The starting design is a helical minibinder of 70 residues, modelled against restriction endonuclease subunit S from Bacteroidota.

Target sequence: MDLKKYKKKRIVPRGWKEITIGDVFRTSSGATPLSTEVSYYANGTIPWINSGELDNPYIYDTTNFISQKGFENSSTEIYPIDTVLVAMYGATAGKASILKMEACTNQAVCAILPNKEYSSIFLKYSIDTLYDHLVGLSSGSARDNLSQTELKKLKLIMPVTKREQDNIVSILSLIDRKIELNRLINQNLPILDRSSEAGEVRLAA

Starting binder sequence: SNEELEKQFEEQFDKAMEIAKNDPDIREYLEKFRERFLEVKESGSSEAMAVFLKIMKLIVELAETEKAAQ

A model of the two together, with the target as the first chain:
């Protein structure tokens, strides 16, 4: 991604501020444990997110796992719930997803760890919006790679307070809750345990 | 342009309001969301307007997905 093409002077609404991702958030990239070492993957219980899984707004589960041995013998890191994961390469490059489980990632994913003063949901949609704009300026509709260094330099505008960020995105949480409840009831499936976040629903069995 | 952003936002808002015609809680949230969009429109910030449009498009997409699953 060539961020130098983004030279537009920015208008910041009253009650909003400009932030630079790398100044406000801790970022980290993952790793792939040695792929030829079967013991790093066999019977793995540590969720290990690959960049291709970042096609949904939220990540509640994964089919990819590594073993404790694989985790200990790589530089990947386990991230907390509400970490924003950004795909740096591939078909999902520039897409952001919000982690709703503890997980680590491969090297094609950049993690933006949560900050108590910011809504991860607002951050995710701000990144998606800016990335789509930057792609439109440079190469049309084709997705372009976005390095961790480039991601850290992104400047976003956001409401000054987390409360206002939450207020703006709260409708998404309400609709997601209604959709998830209806899907589980219609399919008679147990609701996943999401007890750690505002706007999440836990239906007692 | 800001005019195009507003046009697209209002189109998506109208779709969402129709889908939620029988859900007063969702309709109230949508109206408040639109009020905030209009505030950023008055500021002239295309970037803030684009964030709202991105969210509004997702609201419609989620609502249409839920309707199709019924």
């Amino acid at each position: 991604m060539d961020l130098k093409k983004y030279k537009k002077k920015r208008i910041v609404p009253r009650g909003w501020k400009e932030i630079t991702i790398g100044d406000v958030f801790r970022t980290s990239s993952g790793a792939t444990p040695l792929s030829t070492e079967v013991s790093y993957y066999a019977n793995g219980t540590i969720p290990w997110i690959n960049s291709g899984e970042l096609d949904n707004p939220y990540i509640y589960d994964t089919t990819n796992f590594i073993s404790q041995k694989g985790f200990e013998n790589s530089s990947t890191e386990i991230y907390p719930i509400d970490t924003v994961l950004v795909a740096m390469y591939g078909a999902t490059a520039g897409k952001a997803s919000i982690l709703k489980m503890e997980a680590c990632t491969n090297q094609a994913v950049c993690a933006i760890l949560p900050n108590k003063e910011y809504s991860s949901i607002f951050l995710k949609y701000s990144i998606d919006t800016l990335y789509d704009h930057l792609v439109g300026l440079s190469s049309g509709s084709a997705r372009d790679n976005l390095s961790q260094t480039e991601l850290k330099k992104l400047k976003l505008i956001m409401p000054v307070t987390k409360r206002e960020q939450d207020n703006i995105v709260s409708i998404l949480s309400l609709i997601d809750r209604k959709i998830e409840l209806n899907r589980l009831i219609n399919q008679n499936l147990p609701i996943l345990d999401r007890s750690s976040e505002a706007g999440e629903v836990r239906l007692a069995a | 342009s800001n005019e195009e952003l507003e046009k697209q936002f209002e189109e998506q808002f109208d779709k969402a309001m129709e889908i939620a015609k029988n859900d007063p809680d969702i309709r109230e949230y949508l109206e408040k969301f639109r009020e905030r969009f209009l505030e950023v429109k008055e500021s002239g910030s295309s970037e803030a307007m684009a964030v709202f449009l991105k969210i509004m498009k997702l609201i419609v997409e989620l609502a249409e997905t839920e309707k199709a699953a019924q």

The binder lays its second and third helices along a largely helical surface of the target. Binder residues Tyr29, Phe33, Val51, Phe52, Ile55, Leu58 and Ile59 meet a hydrophobic stretch that includes the target's Trp16, Phe122, Tyr125, Ile168, Ile171 and Leu172, with salt bridges and hydrogen bonds around the edges. All structures and binding outcomes here are computed, not measured. Each trial makes one substitution in the baseline, the best design up to that point.

## Trial 1: S43A

Q: Does S43A raise predicted binding?

A: It doesn't; predicted binding is essentially flat. The binder's Ser43, at the end of helix 2, rests against target Pro13, and alanine does the same. The serine hydroxyl therefore seems to contribute little. The baseline keeps serine.

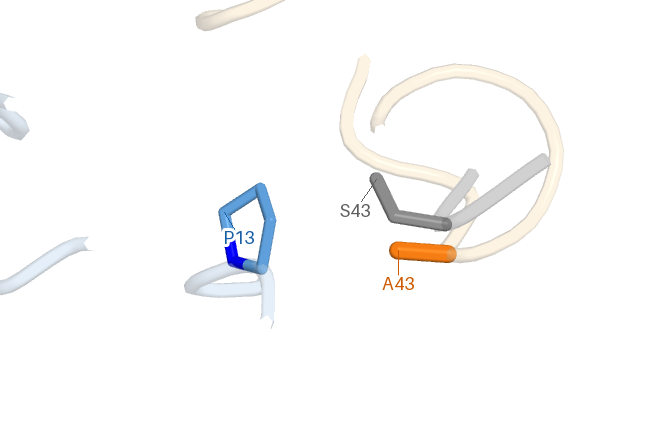
S43A is shown beside target Pro13, with the old side chain in gray, the new one in orange and the target in blue. In every panel, a dashed line is a polar contact in that particular model; the discussion ignores those that don't recur across predictions.

## Trial 2: E66D

Q: What is the predicted effect of E66D on binding?

A: Neutral: modelled binding hardly changes. Glu66, late in the binder's helix 3, hydrogen-bonds to target Asn182. Aspartate is one carbon shorter but retains both the charge and that bond. The substitution is not carried forward.

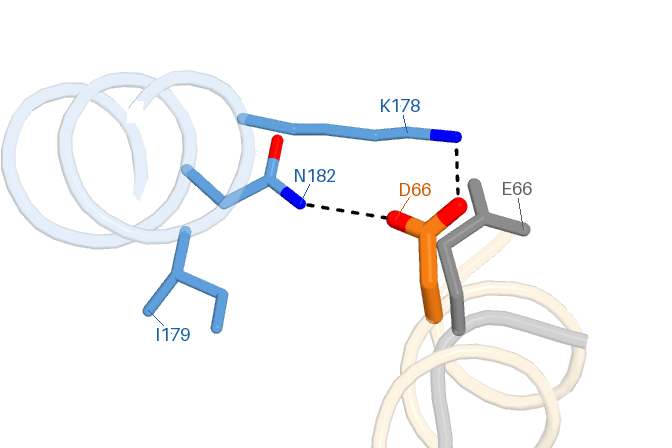
E66D is shown with target Lys178, Ile179 and Asn182.

## Trial 3: S43Y

Q: Is S43Y expected to strengthen binding?

A: No, predicted binding gets weaker. Tyrosine preserves the serine's contact with target Pro13 and also reaches target Arg14, forming a hydrogen bond. Binder Ala48 loses touch with Pro13, but that also happens with the harmless S43A, so the contacts do not explain the decline. The baseline stands.

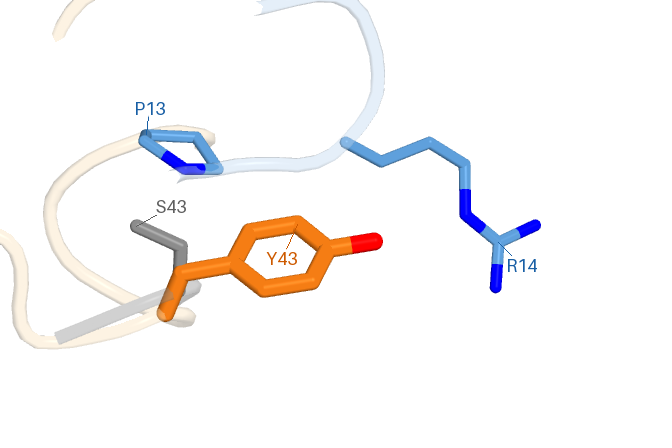
S43Y is shown with target Pro13 and Arg14.

## Trial 4: V51S

Q: Does V51S raise predicted binding?

A: It doesn't; it lowers it sharply. Val51, in binder helix 3, nestles against target Phe122 and Thr129, whereas serine only grazes Thr129. A small polar side chain probably leaves this patch poorly covered. Valine stays.

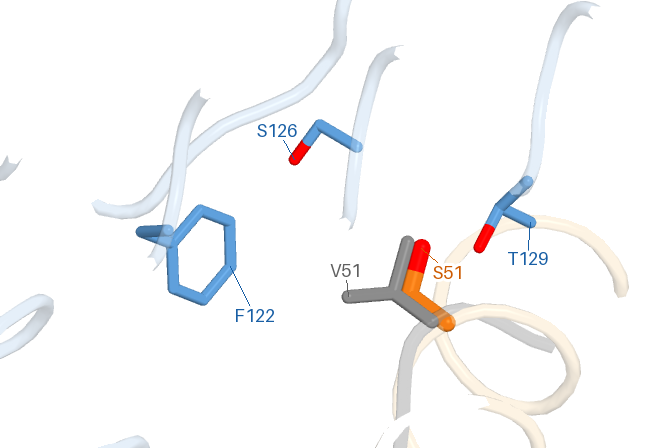
V51S is shown with target Phe122, Ser126 and Thr129.

## Trial 5: D25E

Q: How does D25E affect modelled binding?

A: Favourably: predicted binding improves greatly. Asp25, near the start of binder helix 2, has no consistent contact with the target. Glutamate lies against target Leu174 and forms a salt bridge with target Lys178, so the extra carbon probably gives the same charge the reach it needs.

Elsewhere, binder Phe33 and Thr65 gain contact with target Ile171 and Ile179 respectively, while binder Ile26 and Ile59 lose contact with target Ile171 and Ile175. D25E joins the baseline.

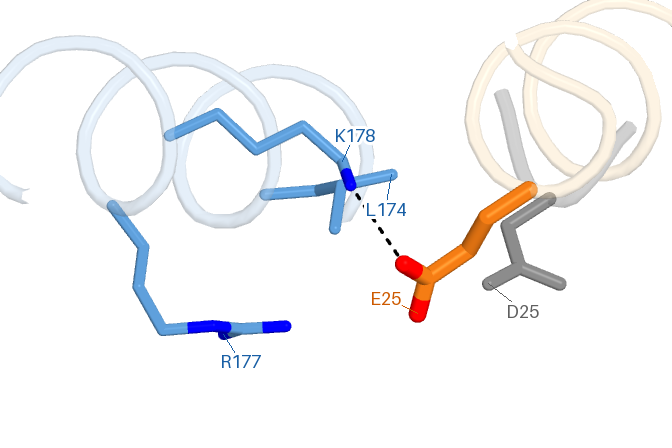
D25E is shown with target Leu174, Arg177 and Lys178.

## Trial 6: Y29W

Q: Is Y29W predicted to strengthen binding?

A: No, modelled binding gets much weaker. Tyr29, in binder helix 2, lies across target Ser170, Ile171 and Leu174. Tryptophan keeps Ile171, touches target Ile168 and hydrogen-bonds to Ser170, but gives up Leu174. The salt bridge from binder Glu25 to target Lys178 is among the losses elsewhere, suggesting that the larger ring unsettles its neighbours. Tyrosine is retained.

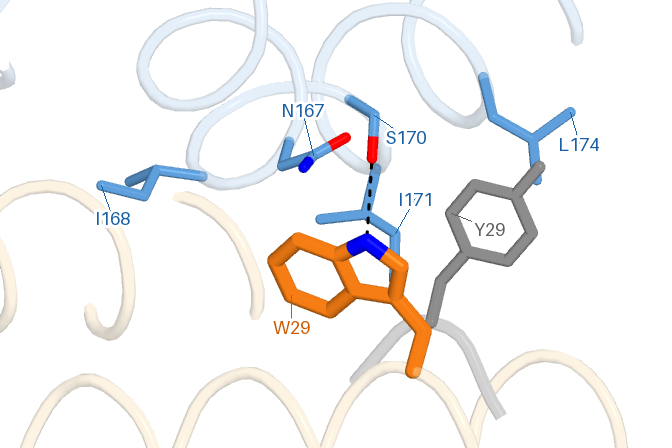
Y29W is shown with target Asn167, Ile168, Ser170, Ile171 and Leu174.

## Trial 7: R36Q

Q: Does R36Q raise computed binding?

A: It doesn't; the prediction is about level. Arg36, in binder helix 2, forms a salt bridge with target Glu164 and leans on target Asn167 and Ile168. Glutamine keeps only Ile168. The charge pair may be worth little because water competes for both partners. The baseline keeps arginine.

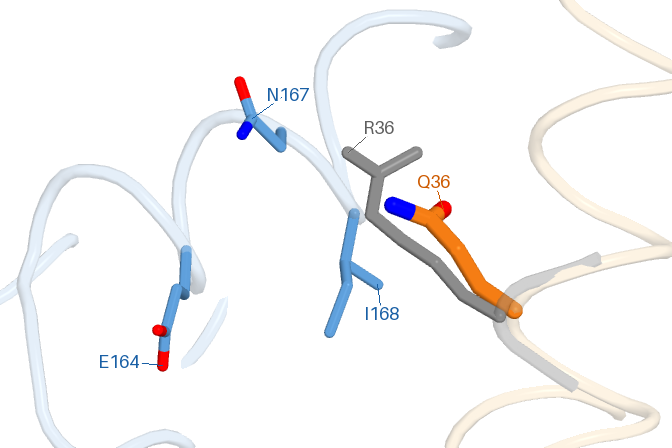
R36Q is shown with target Glu164, Asn167 and Ile168.

## Trial 8: E66L

Q: What effect is E66L expected to have on binding?

A: A neutral one: predicted binding is much the same. In this baseline, binder Glu66 touches target Lys178 and Ile179 as well as bonding to Asn182. Leucine loses the hydrogen bond, keeps the other contacts and adds target Ile175, plausibly an even trade. It is not adopted.

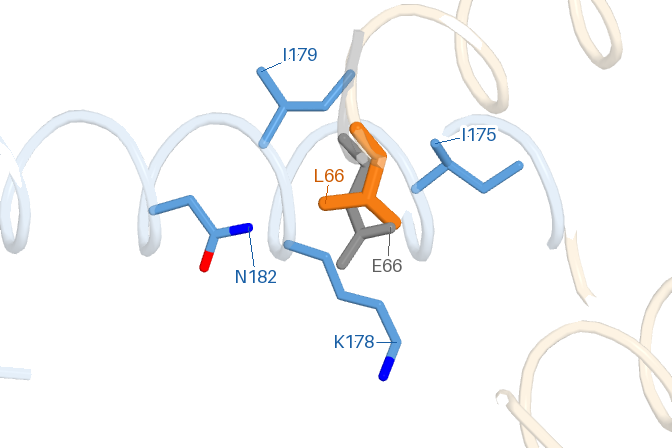
E66L is shown with target Ile175, Lys178, Ile179 and Asn182.

## Trial 9: I55V

Q: Does I55V strengthen modelled binding?

A: No, predicted binding becomes far weaker. Ile55, in binder helix 3, touches target Tyr125 and Leu172. Valine, one carbon smaller, no longer reaches Tyr125, and binder Tyr29, Phe33 and Arg36 also lose contacts. Isoleucine's full length appears to help seat both helices, and it stays.

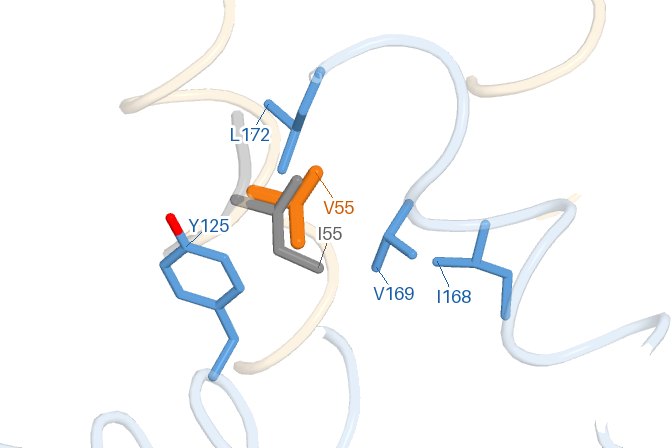
I55V is shown with target Tyr125, Ile168, Val169 and Leu172.

## Trial 10: F52G

Q: Is F52G expected to raise binding?

A: It isn't; predicted binding falls steeply. The ring of Phe52, in binder helix 3, sits against target Trp16 and Ile168, while glycine makes no lasting contact. Binder Tyr29, Phe33 and Val40 lose contacts too. Removing the ring probably leaves a cavity, and glycine may also loosen the helix. The baseline is unchanged.

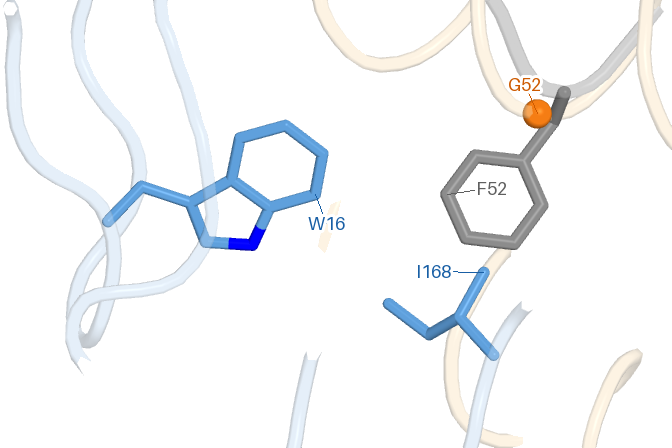
F52G is shown with target Trp16 and Ile168.

## Trial 11: F52W

Q: What is the computed effect of F52W on binding?

A: Unfavourable: predicted binding suffers badly. Tryptophan still meets target Ile168 but loses the phenylalanine's contact with target Trp16. Binder Arg36 and Val40 also part from target Ile168 and Pro13 respectively. Taken with F52G, this suggests that the site needs a particular shape, which extra bulk does not supply. Phenylalanine remains.

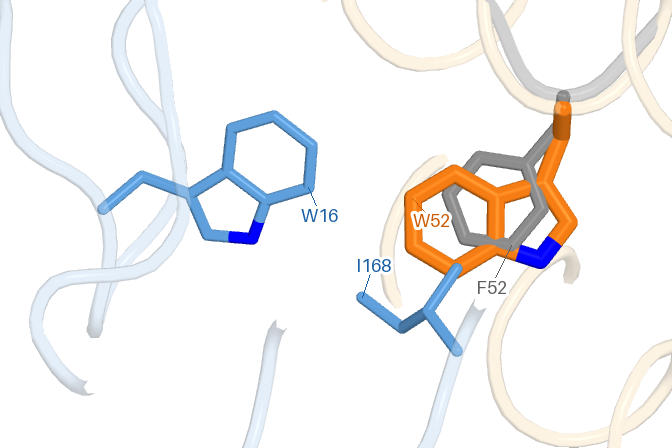
F52W is shown with target Trp16 and Ile168.

## Trial 12: L58A

Q: Is L58A predicted to strengthen binding?

A: Yes, it strengthens modelled binding. Leu58, in binder helix 3, touches target Tyr125 and Leu172, and alanine keeps only Tyr125. With nothing gained, the contacts do not account for the improvement. Relief of crowding or alanine's preference for helices might contribute. L58A joins D25E in the baseline.

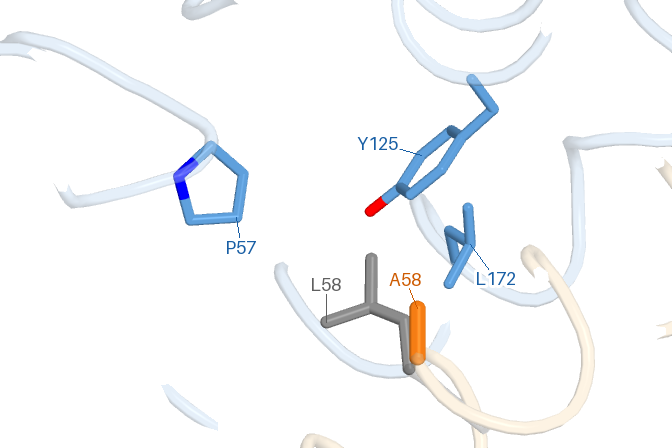
L58A is shown with target Pro57, Tyr125 and Leu172.

## Trial 13: R36M

Q: Does R36M raise predicted binding?

A: It doesn't; predicted binding is roughly flat. Methionine preserves binder Arg36's contacts with target Asn167 and Ile168 but cannot form the salt bridge to target Glu164. As with glutamine, the charge looks dispensable. The baseline still carries arginine.

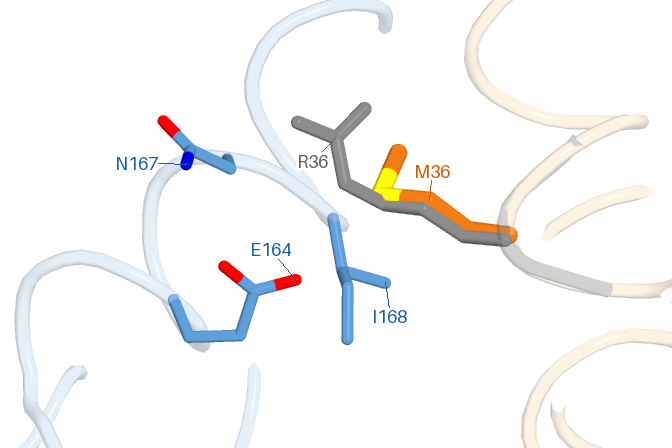
R36M is shown with target Glu164, Asn167 and Ile168.

## Trial 14: A69S

Q: What is the predicted effect of A69S on binding?

A: Neutral: computed binding is about unaltered. Ala69, near the binder's C-terminus, hydrogen-bonds through its backbone to target Asn186. Serine keeps that bond and adds one to target Asn182, which may simply replace a bond to water. Alanine is kept.

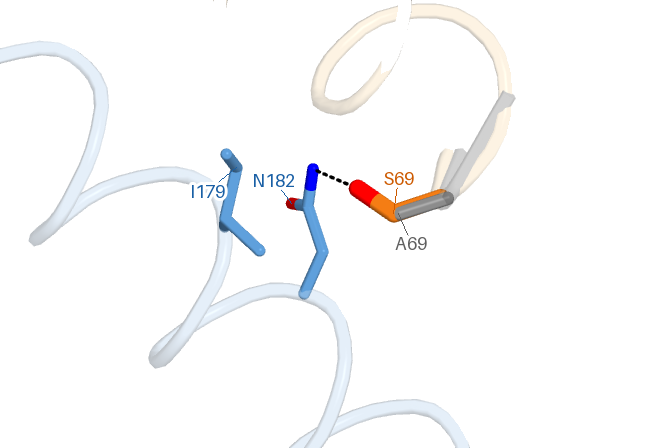
A69S is shown with target Ile179 and Asn182.

## Trial 15: E66L

Q: With L58A in place, does E66L strengthen modelled binding?

A: No, predicted binding stays about the same. Binder Glu66 now already touches target Ile175, Lys178 and Ile179. Leucine keeps these contacts and drops the hydrogen bond to target Asn182, which again seems inessential. Glutamate stays.

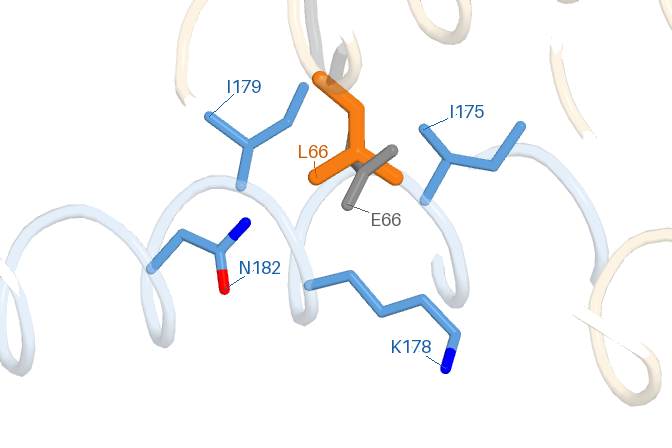
E66L is shown beside target Ile175, Lys178, Ile179 and Asn182.

## What the predictions favour

The best design of the series carries D25E and L58A, and its predicted binding is far better than that of the starting design. Its interface is modelled with confidence, though whether it really binds is unknown.

Final binder sequence: SNEELEKQFEEQFDKAMEIAKNDPEIREYLEKFRERFLEVKESGSSEAMAVFLKIMKAIVELAETEKAAQ

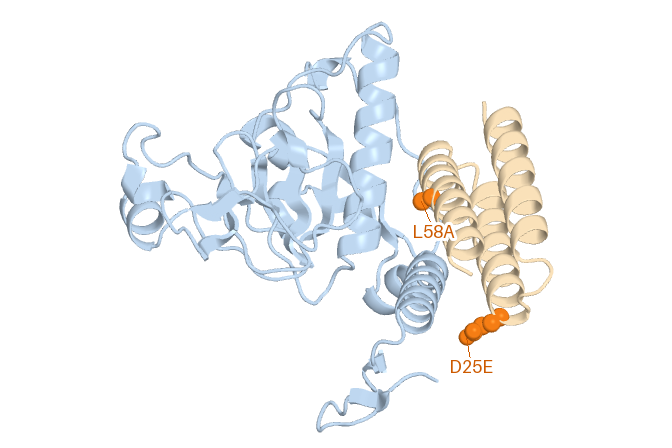
The final complex is shown with the target in pale blue, the binder in pale orange and the D25E and L58A side chains as orange spheres.

The predictions favour a closely fitted hydrophobic centre. On binder helix 3, this means valine at 51 against target Phe122 and Thr129, phenylalanine at 52 against target Trp16 and Ile168, and isoleucine at 55 against target Tyr125 and Leu172. Nearby at 58, alanine is preferred to leucine. On helix 2, they favour tyrosine at 29 along target Ser170, Ile171 and Leu174, and glutamate at 25, long enough to reach target Leu174 and Lys178.

The edges are more forgiving. Binder position 36 accepts glutamine or methionine, 43 accepts alanine, 66 accepts aspartate or leucine, and 69 accepts serine, all without a clear predicted gain. An added hydrogen bond is thus no guarantee of improvement. The predictions argue against shrinking the binder's side chains at 51, 52 or 55, placing tryptophan at 29 or 52, or putting a bulky tyrosine at 43.